# Reshaping a nanobody surface against a helical HEPN protein

The target is a HEPN domain-containing protein from Clostridia, and the sequence shown may be only one domain of it. The binder is a nanobody. Both chains are numbered sequentially from their first residue.

Target sequence: MDEKIITLSKYRLQKAKEDLEAAKLNFENKLFKASINRSYYAIFHGIRAVNAIKQFDSKKHSGVISYFNQNFIHTGIFDKNVYKLITSAYKIREKSDYDDFYIATKEEAEKQLKNAEKFLLIIEEYLNKKVYYDTL

Starting nanobody, the first working design: QVQLVESGGGLVQAGGSLRLSCVVSGSISDVSRMGWYRQAPGKQRELVAAIIGDDYILYVDSVKGRFTISKDNAKKTVYLQMNSLKPEDTADYFCNLRDFSRRPEDVWGQGTQVTVSS

Modelled complex:
Amino acid sequence: MDEKIITLSKYRLQKAKEDLEAAKLNFENKLFKASINRSYYAIFHGIRAVNAIKQFDSKKHSGVISYFNQNFIHTGIFDKNVYKLITSAYKIREKSDYDDFYIATKEEAEKQLKNAEKFLLIIEEYLNKKVYYDTL
Amino acid sequence: QVQLVESGGGLVQAGGSLRLSCVVSGSISDVSRMGWYRQAPGKQRELVAAIIGDDYILYVDSVKGRFTISKDNAKKTVYLQMNSLKPEDTADYFCNLRDFSRRPEDVWGQGTQVTVSS
Repeated sequence: MDEKIITLSKYRLQKAKEDLEAAKLNFENKLFKASINRSYYAIFHGIRAVNAIKQFDSKKHSGVISYFNQNFIHTGIFDKNVYKLITSAYKIREKSDYDDFYIATKEEAEKQLKNAEKFLLIIEEYLNKKVYYDTL
Repeated sequence: QVQLVESGGGLVQAGGSLRLSCVVSGSISDVSRMGWYRQAPGKQRELVAAIIGDDYILYVDSVKGRFTISKDNAKKTVYLQMNSLKPEDTADYFCNLRDFSRRPEDVWGQGTQVTVSS
């Protein structure tokens, strides 16, 4: 596999881990709207880290998510419950960002944070065992 | 071994300013988070401000608009500019660094005392 592709994938995974750290810190400080936002971006950049393997990217979030679903979930690489984590995060982040009446709760922020943690554990395990192993 | 050395604390009158510095020494790779925490007498250590990666900045509500966190990667230094200081800002201020490639991931400085008199 091209070293530039692996380097890009690792860079995006690092960005996803930074977003997860931001989500945790915001949650701990009761900034639930910001935590929900960062939980989504942790998932989104994790998806981009995997899509990099196929040299795919898109300026539209929906295009990034659709490609991942078609090439990594429908193919059986990841369980379909992983897609549910992605769509849940996408929907609540859009509601939080664009619904003037949305009130972010501790319960929803905690759920999205736990989902982002689980997603990145699944993603990192896959990438380390199936993609990055030649660089170890 | 990674070490954090804070400086810039001291005694200042209410309304005054201080600038804290935290110099990172030792071998580091990519720092994921740098931040400032504080601990007042009889209280738990609490977050004040953090930089995550290069561009995500978080402040707790009690310091927003008054404090500014920044870093200089070339000097391996993180700063906390504290303006419009209040007596309630009196505390020991601690620098923190997190590096995902390290165990333990967190490194703490020794602290620098800030005392704000009325």

No laboratory binding data enter this account; the structures and the effects on binding are all computed predictions.

## I52Y, Y56N and F100Y

This mutant changes three binder residues. In CDR2, I52 lies against E18, E21 and A22 of the target, while Y56 covers A22 and R38 and hydrogen-bonds to N26. In CDR3, F100 rests on K17. The mutations put a larger aromatic ring at 52, a short amide at 56 and a hydroxyl on the ring at 100.

Binding is predicted to go down by a large margin, and the working design stays as it is. The model finds no placement of this mutant that it trusts, so the new side chains have no contacts to interpret. One possible factor is that N56 lacks the aromatic surface of Y56, but the three changes cannot be separated.

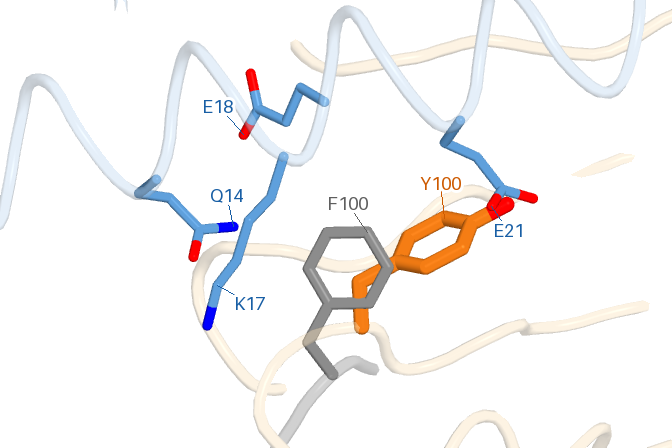
I52Y, Y56N, F100Y: F100Y laid onto the earlier design's pose, old side chain gray, new one orange, and target residues Q14, K17, E18 and E21 blue. In every panel, a dashed line is a polar contact in that particular model; the text goes by what most predictions agree on, which may be fewer bonds.

## G53L

G53 sits in CDR2 beside I52 and makes only marginal contact with the target's E18. The mutation replaces a residue that has no side chain with a bulky, greasy one.

G53L is likely, relative to the working design, to be strongly detrimental to binding the target, and G53 is kept. No trustworthy placement emerges here either. A plausible reading is that the added bulk does not fit where the loop runs close to the target, though without a reliable pose this remains a guess.

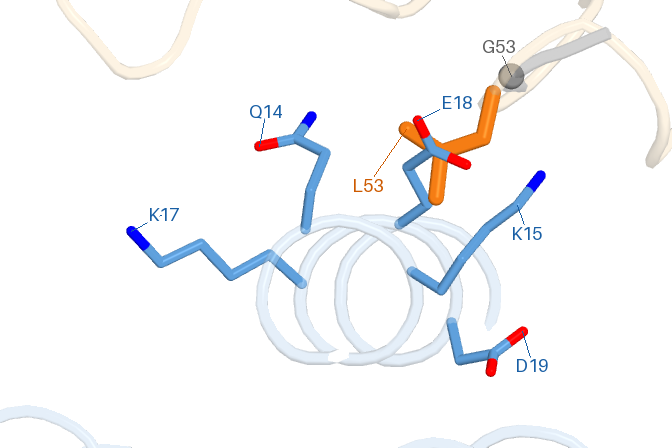
G53L laid onto the earlier design's pose, near target residues Q14, K15, K17, E18 and D19.

## F100L

F100, in CDR3, still rests on the target's K17. The mutation exchanges its flat aromatic ring for a smaller, branched aliphatic chain.

The F100L mutant is predicted to behave as a much improved binder, and L100 enters the working design. L100 now lies against E18 and E21 instead of K17, and V31 in CDR1 gains contact with Q14. Leucine's smaller, more flexible side chain probably settles more easily against the hydrocarbon parts of these two glutamates. This is a single mutation, so the predicted gain belongs to it alone.

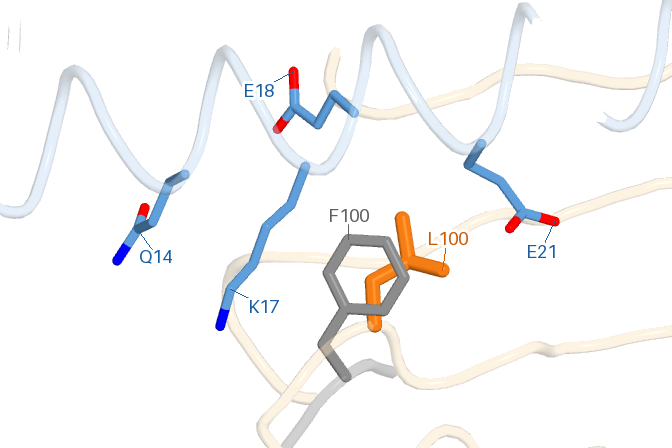
F100L near target residues Q14, K17, E18 and E21.

## I52Y, D55Q, L58Y and L100H

Three of these mutations fall in CDR2. I52 touches E18, E21 and A22; D55 only grazes K15; and L58 fills in against L25, N26 and L31. The fourth replaces L100, which now lies on E18 and E21. Together they introduce two tyrosines, remove a negative charge and put a polar ring at 100.

Binding is predicted to fall sharply, and none of the four mutations is carried forward. The model cannot place the mutant with confidence. Three aliphatic contact residues become larger or more polar at once, which may disturb the packing, but no single change can be blamed.

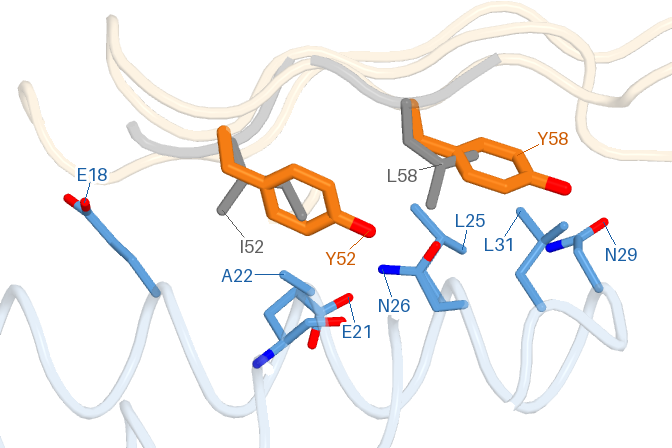
I52Y and L58Y, from the mutant with D55Q and L100H, laid onto the earlier design's pose near target residues E18, E21, A22, L25, N26, N29 and L31.

## D30S, S32G and L58I

D30 and S32, both in CDR1, have no lasting contact with the target. L58, in CDR2, touches L25, N26 and L31. The mutations remove a negative charge at 30, strip the side chain at 32 and move the branch point of the aliphatic chain at 58.

Taken together, D30S, S32G and L58I are likely to be beneficial for binding the target, relative to the working design. All three are carried forward. I58 keeps L25 and N26 but gives up L31, and R33 loses its contact with L25, while positions 30 and 32 remain without steady contacts. The contacts therefore do not explain the predicted gain. Losing D30's negative charge near an acidic target surface might help, but this mutant does not isolate it.

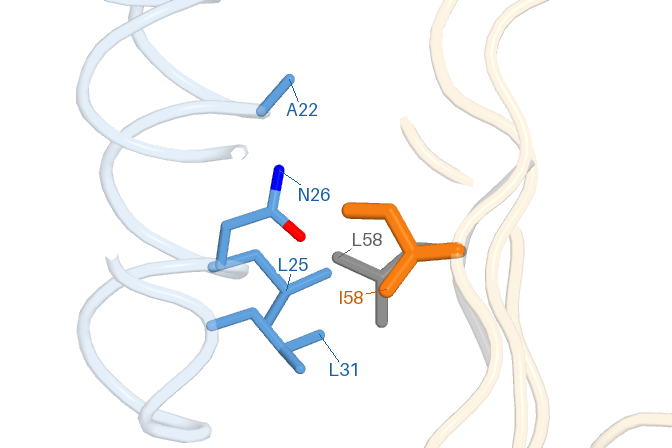
L58I, from the mutant with D30S and S32G, near target residues A22, L25, N26 and L31.

## V31I, Y56P, I58G and L100A

V31, in CDR1, has no steady contact at this stage. Y56 covers A22 and R38 and hydrogen-bonds to N26, I58 touches L25 and N26, and L100 lies on E18 and E21. Apart from V31I, the mutations cut these side chains down.

This mutant is predicted to behave as a badly compromised binder, and the working design is unchanged. The nanobody shifts on the target. P56 and A100 have no steady contact, and G58 only brushes N26 and L31. R98 loses its salt bridge with E21. New salt bridges, R33 to E28 and D55 to R38, do not make up for this in the prediction, and D55 also comes near the like-charged D19. The likely cause is the combined loss of side-chain surface at 56, 58 and 100.

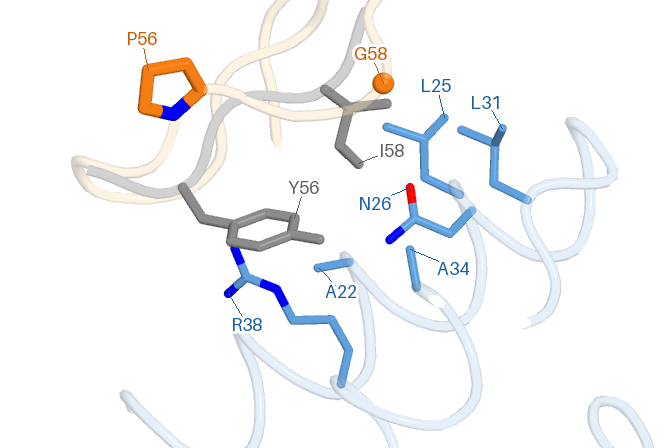
Y56P and I58G, from the mutant with V31I and L100A, near target residues A22, L25, N26, L31, A34 and R38.

## R33K, I58R and L100V

R33, in CDR1, packs against E21 and forms a salt bridge with it. I58 touches L25 and N26, and L100 touches E18 and E21. The mutations keep the positive charge at 33, add one at 58 and shorten the aliphatic chain at 100.

Binding is predicted to go down by a wide margin, so R33, I58 and L100 remain. The nanobody now sits elsewhere on the target: K33 and V100 both touch L121, while R58 barely reaches E125. A charged side chain at 58 suits the greasy contact with L25 poorly, which may help to explain the move, but the three mutations act together.

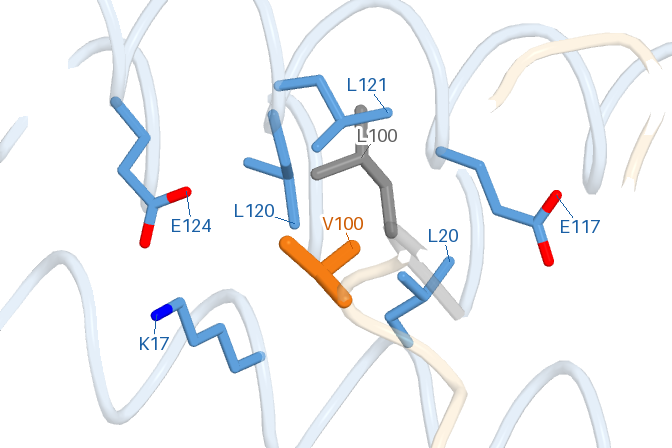
L100V, from the mutant with R33K and I58R, with the old binder laid onto the new pose near target residues K17, L20, E117, L120, L121 and E124.

## D55S

D55 lies in CDR2 next to Y56 and has no lasting contact with the target. The mutation replaces its negative charge with a small, neutral hydroxyl group.

D55S is likely, relative to the working design, to be neutral for binding the target, and D55 is retained. S55 makes no steady contact either. With little touching the target before or after, the lost charge seems to matter little here.

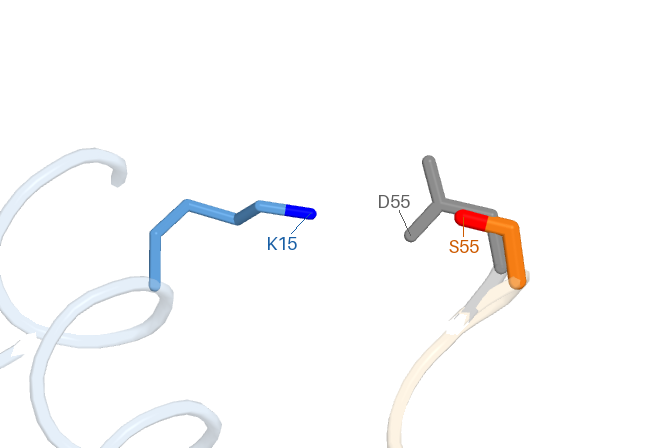
D55S near target residue K15.

## A50Y

A50 lies at the start of CDR2 and makes only slight contact with the target's L25. The mutation puts a large aromatic ring in place of a methyl group.

The A50Y mutant is predicted to behave as a weaker binder, and A50 is kept. Y50 does pack against L25, and D55 gains a salt bridge with K15. In exchange, L47 loses L25, R98 loses its salt bridge with E21, and L100 loses E18. The large ring probably gains its own contact at the expense of its neighbors'.

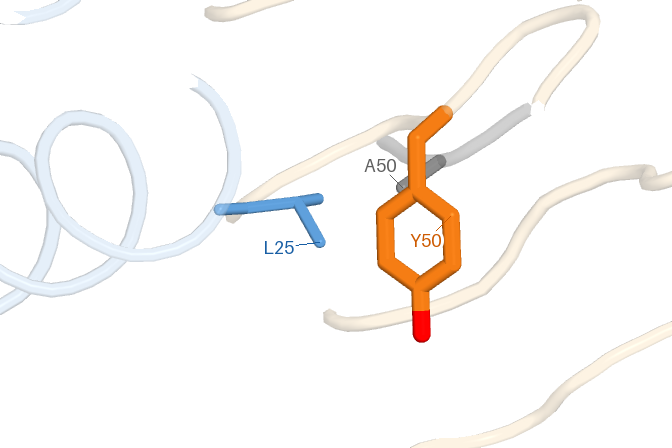
A50Y near target residue L25.

## Y56W

Y56 covers A22 and R38 and hydrogen-bonds to N26. The mutation keeps an aromatic side chain but makes it larger and changes its polar group.

Binding is predicted to drop steeply, and Y56 stays. The model offers no dependable placement for W56. Tryptophan's extra size may not fit the space that tyrosine occupies, so aromatic character alone does not appear to be enough at this position.

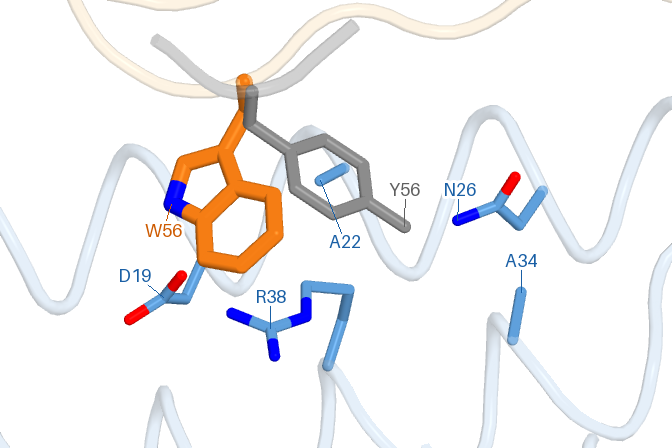
Y56W near target residues D19, A22, N26, A34 and R38.

## R33Y, A50I, I58L and L100Y

R33 packs against E21 and forms a salt bridge with it, A50 barely meets L25, I58 touches L25 and N26, and L100 touches E18 and E21. The mutations exchange a charge for an aromatic ring at 33, add aliphatic bulk at 50, restore the starting residue at 58 and place a tyrosine at 100.

The four mutations together are likely to be severely detrimental to binding the target, relative to the working design, which does not change. No confident placement is available to show why. The lost charge at 33 and the added bulk at 50 and 100 are all candidates, and this mutant cannot rank them.

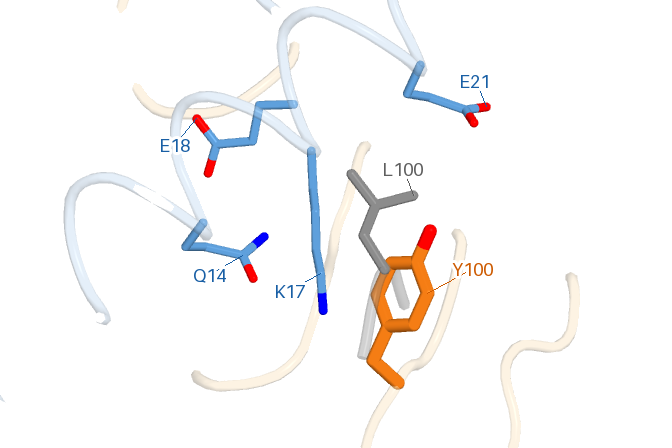
L100Y, from the mutant with R33Y, A50I and I58L, laid onto the earlier design's pose near target residues Q14, K17, E18 and E21.

## R33S, D99S, E105I and D106N

R33 holds E21 through packing and a salt bridge. D99, E105 and D106, all in CDR3, have no steady contact with the target. The mutations shorten position 33 to a small polar residue and remove three negative charges from CDR3.

This mutant is predicted to behave as an improved binder, and all four mutations join the working design. S33 still packs against E21 and now hydrogen-bonds to it. R98 adds contact with L25 and a salt bridge with E28, and I52 also reaches L25, while L47 gives up L25. Removing negative charge from CDR3 may suit this glutamate-rich surface, but the contributions of the four mutations are not resolved.

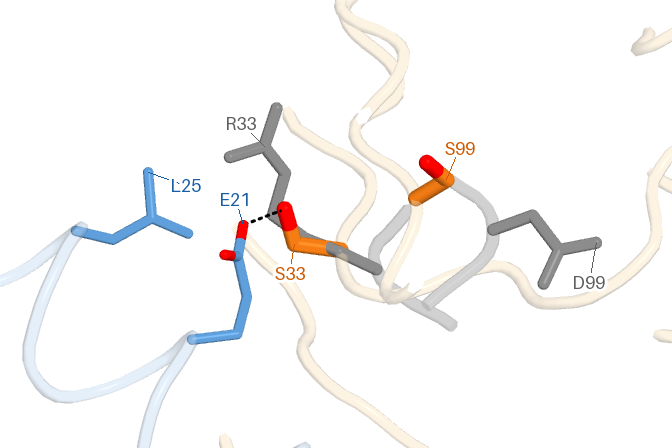
R33S and D99S, from the mutant with E105I and D106N, near target residues E21 and L25.

## G32L

G32, in CDR1, makes only faint contact with the target's E21. The mutation adds a sizable aliphatic side chain.

Binding is predicted to go down greatly, and G32 stays. L32 packs against K17, E18 and E21, yet R98 loses both its contact with L25 and its salt bridge with E28. The added bulk probably disturbs the arrangement around R98, so a gain in local contact does not bring a gain in predicted binding.

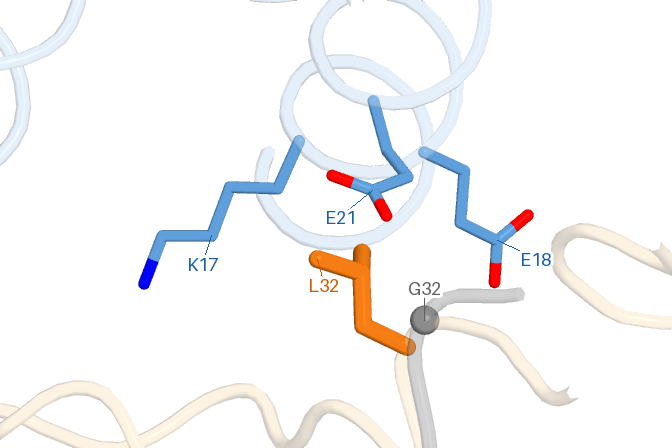
G32L near target residues K17, E18 and E21.

## S30P, S33V, Y56S and L100F

S30 only grazes Q14. S33 packs against and hydrogen-bonds to E21, Y56 covers A22 and R38 and hydrogen-bonds to N26, and L100 now spans K17, E18 and E21. The mutations remove the hydroxyl groups at 30 and 33, shrink position 56 and return the starting phenylalanine to 100.

Compared with the working design, this combination is likely to be heavily detrimental to binding the target, and it is set aside. V33 still packs against E21 but has lost the hydrogen bond, and S56 makes no steady contact. F100 moves to E21, K24 and L25, with its backbone hydrogen-bonding to K24. I52 loses E21 and L25, and R98 loses its salt bridge with E21. The loss of Y56's contacts is a likely contributor, though not an isolated one.

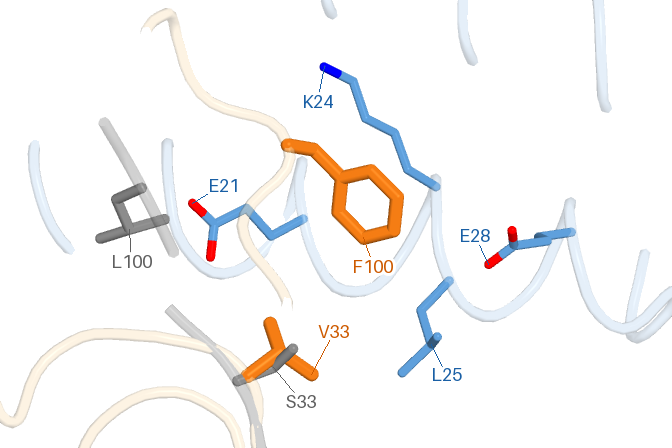
L100F and S33V, from the mutant with S30P and Y56S, with the old binder laid onto the new pose near target residues E21, K24, L25 and E28.

## S33Y

S33 packs against E21 and hydrogen-bonds to it. The mutation keeps a hydroxyl group but places it on a large aromatic ring.

The S33Y mutant is predicted to behave as a severely compromised binder, and S33 is retained. Y33 packs against L25 instead of E21, and R98 loses its own contact with L25. The larger side chain probably takes over space that R98 uses.

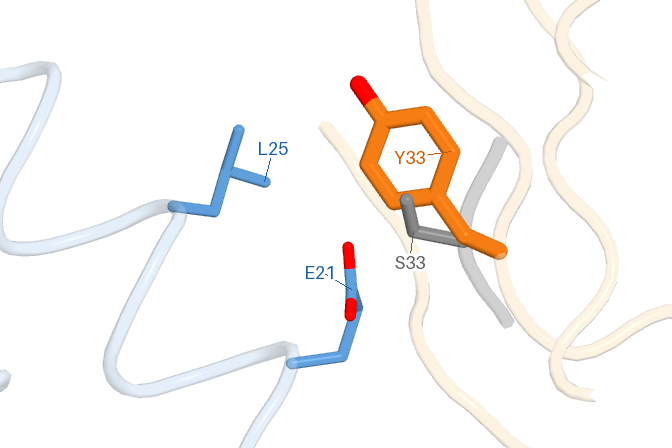
S33Y near target residues E21 and L25.

## A50V, Y56L and R98H

A50 barely meets L25. Y56 covers A22 and R38 and hydrogen-bonds to N26. R98, in CDR3, forms salt bridges with E21 and E28 and packs against L25. The mutations add modest bulk at 50, remove the aromatic ring and hydroxyl at 56 and replace arginine with histidine at 98.

Binding is predicted to decline by a large margin, and the working design keeps all three residues. V50 packs against L25, but L56 touches only E18, and H98 keeps just a hydrogen bond to E21. Histidine is shorter than arginine and less reliably charged, which fits the lost salt bridges. How much each mutation costs is not separable.

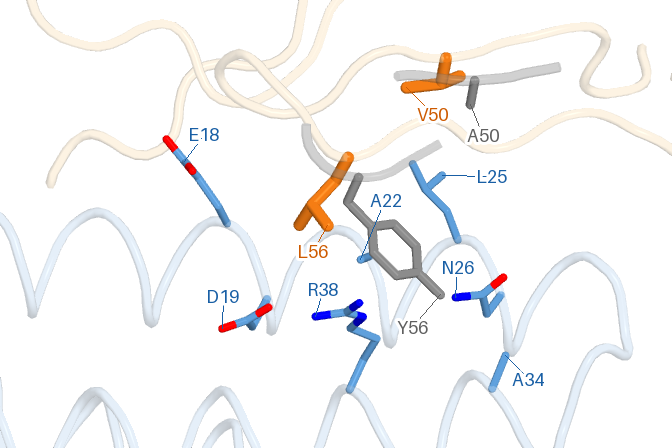
Y56L and A50V, from the mutant with R98H, near target residues E18, D19, A22, L25, N26, A34 and R38.

## G53A, I58F, R98Y and L100M

G53 only skims E18, and I58 touches L25 and N26. R98 bridges E21 and E28 and packs against L25, while L100 covers K17, E18 and E21. The mutations add a methyl group at 53, an aromatic ring at 58, a neutral ring at 98 and a longer, unbranched chain at 100.

Together, these mutations are likely to be strongly detrimental to binding the target, relative to the working design, and none is kept. The model reaches no reliable placement. Losing the positive charge at 98, opposite two glutamates, is a reasonable suspect, but it is not tested alone.

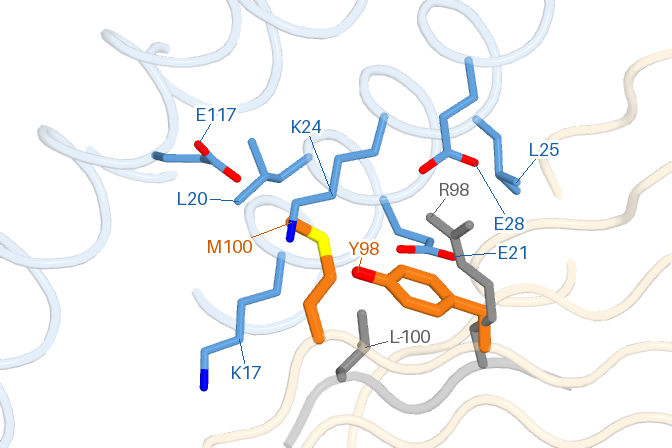
L100M and R98Y, from the mutant with G53A and I58F, laid onto the earlier design's pose near target residues K17, L20, E21, K24, L25, E28 and E117.

## The resulting design

The best design overall is the one formed when R33S, D99S, E105I and D106N join F100L, D30S, S32G and L58I. It is predicted to bind far better than the starting nanobody, and its modelled interface is a confident one. Whether it binds in reality is unknown.

Final sequence: QVQLVESGGGLVQAGGSLRLSCVVSGSISSVGSMGWYRQAPGKQRELVAAIIGDDYIIYVDSVKGRFTISKDNAKKTVYLQMNSLKPEDTADYFCNLRSLSRRPINVWGQGTQVTVSS

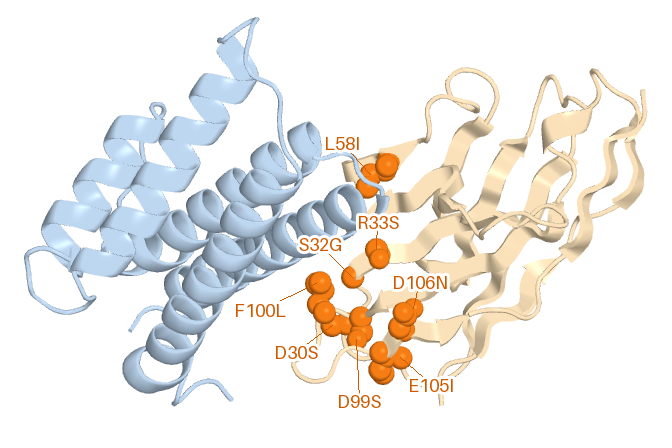
The whole final complex, with the target pale blue, the binder pale orange and the side chains that differ from the start shown as orange spheres.

## What this target wants from a binder

The predictions favor a nanobody that meets a helical surface rich in glutamate, with L25 as a greasy patch among the charges. R98 supplies a long, positive side chain that reaches E21 and E28 and also packs against L25. Both mutants that replace it are predicted to be much weaker, though each carries other mutations.

Y56 appears to need its particular size as well as its ring and polar group. Tryptophan alone is predicted to cost a great deal there, and asparagine, proline, serine and leucine appear only in losing combinations. Position 100 favors leucine: its advantage over phenylalanine is isolated and large, while the evidence against the other residues tried there comes from combinations. I52 and I58 offer compact aliphatic surface to the helices. Isoleucine at 58 arrives in a favorable group, so its own share is uncertain.

Position 33 suits a small polar residue facing E21. Arginine also makes that contact, and serine's predicted benefit is mixed with that of three other mutations, but tyrosine in serine's place is clearly unfavorable on its own.

The predictions advise against bulk where the nanobody runs close to the target: leucine at 32 or 53 and tyrosine at 50 each lower predicted binding when tested alone. They also hint that fewer negative charges in CDR1 and CDR3 help, although those changes always come in groups, and D55S shows that removing a negative charge is not always useful. Finally, new contacts are a poor guide by themselves. L32, Y33 and Y50 each gain one, and each is predicted to weaken binding as contacts made by R98 are lost.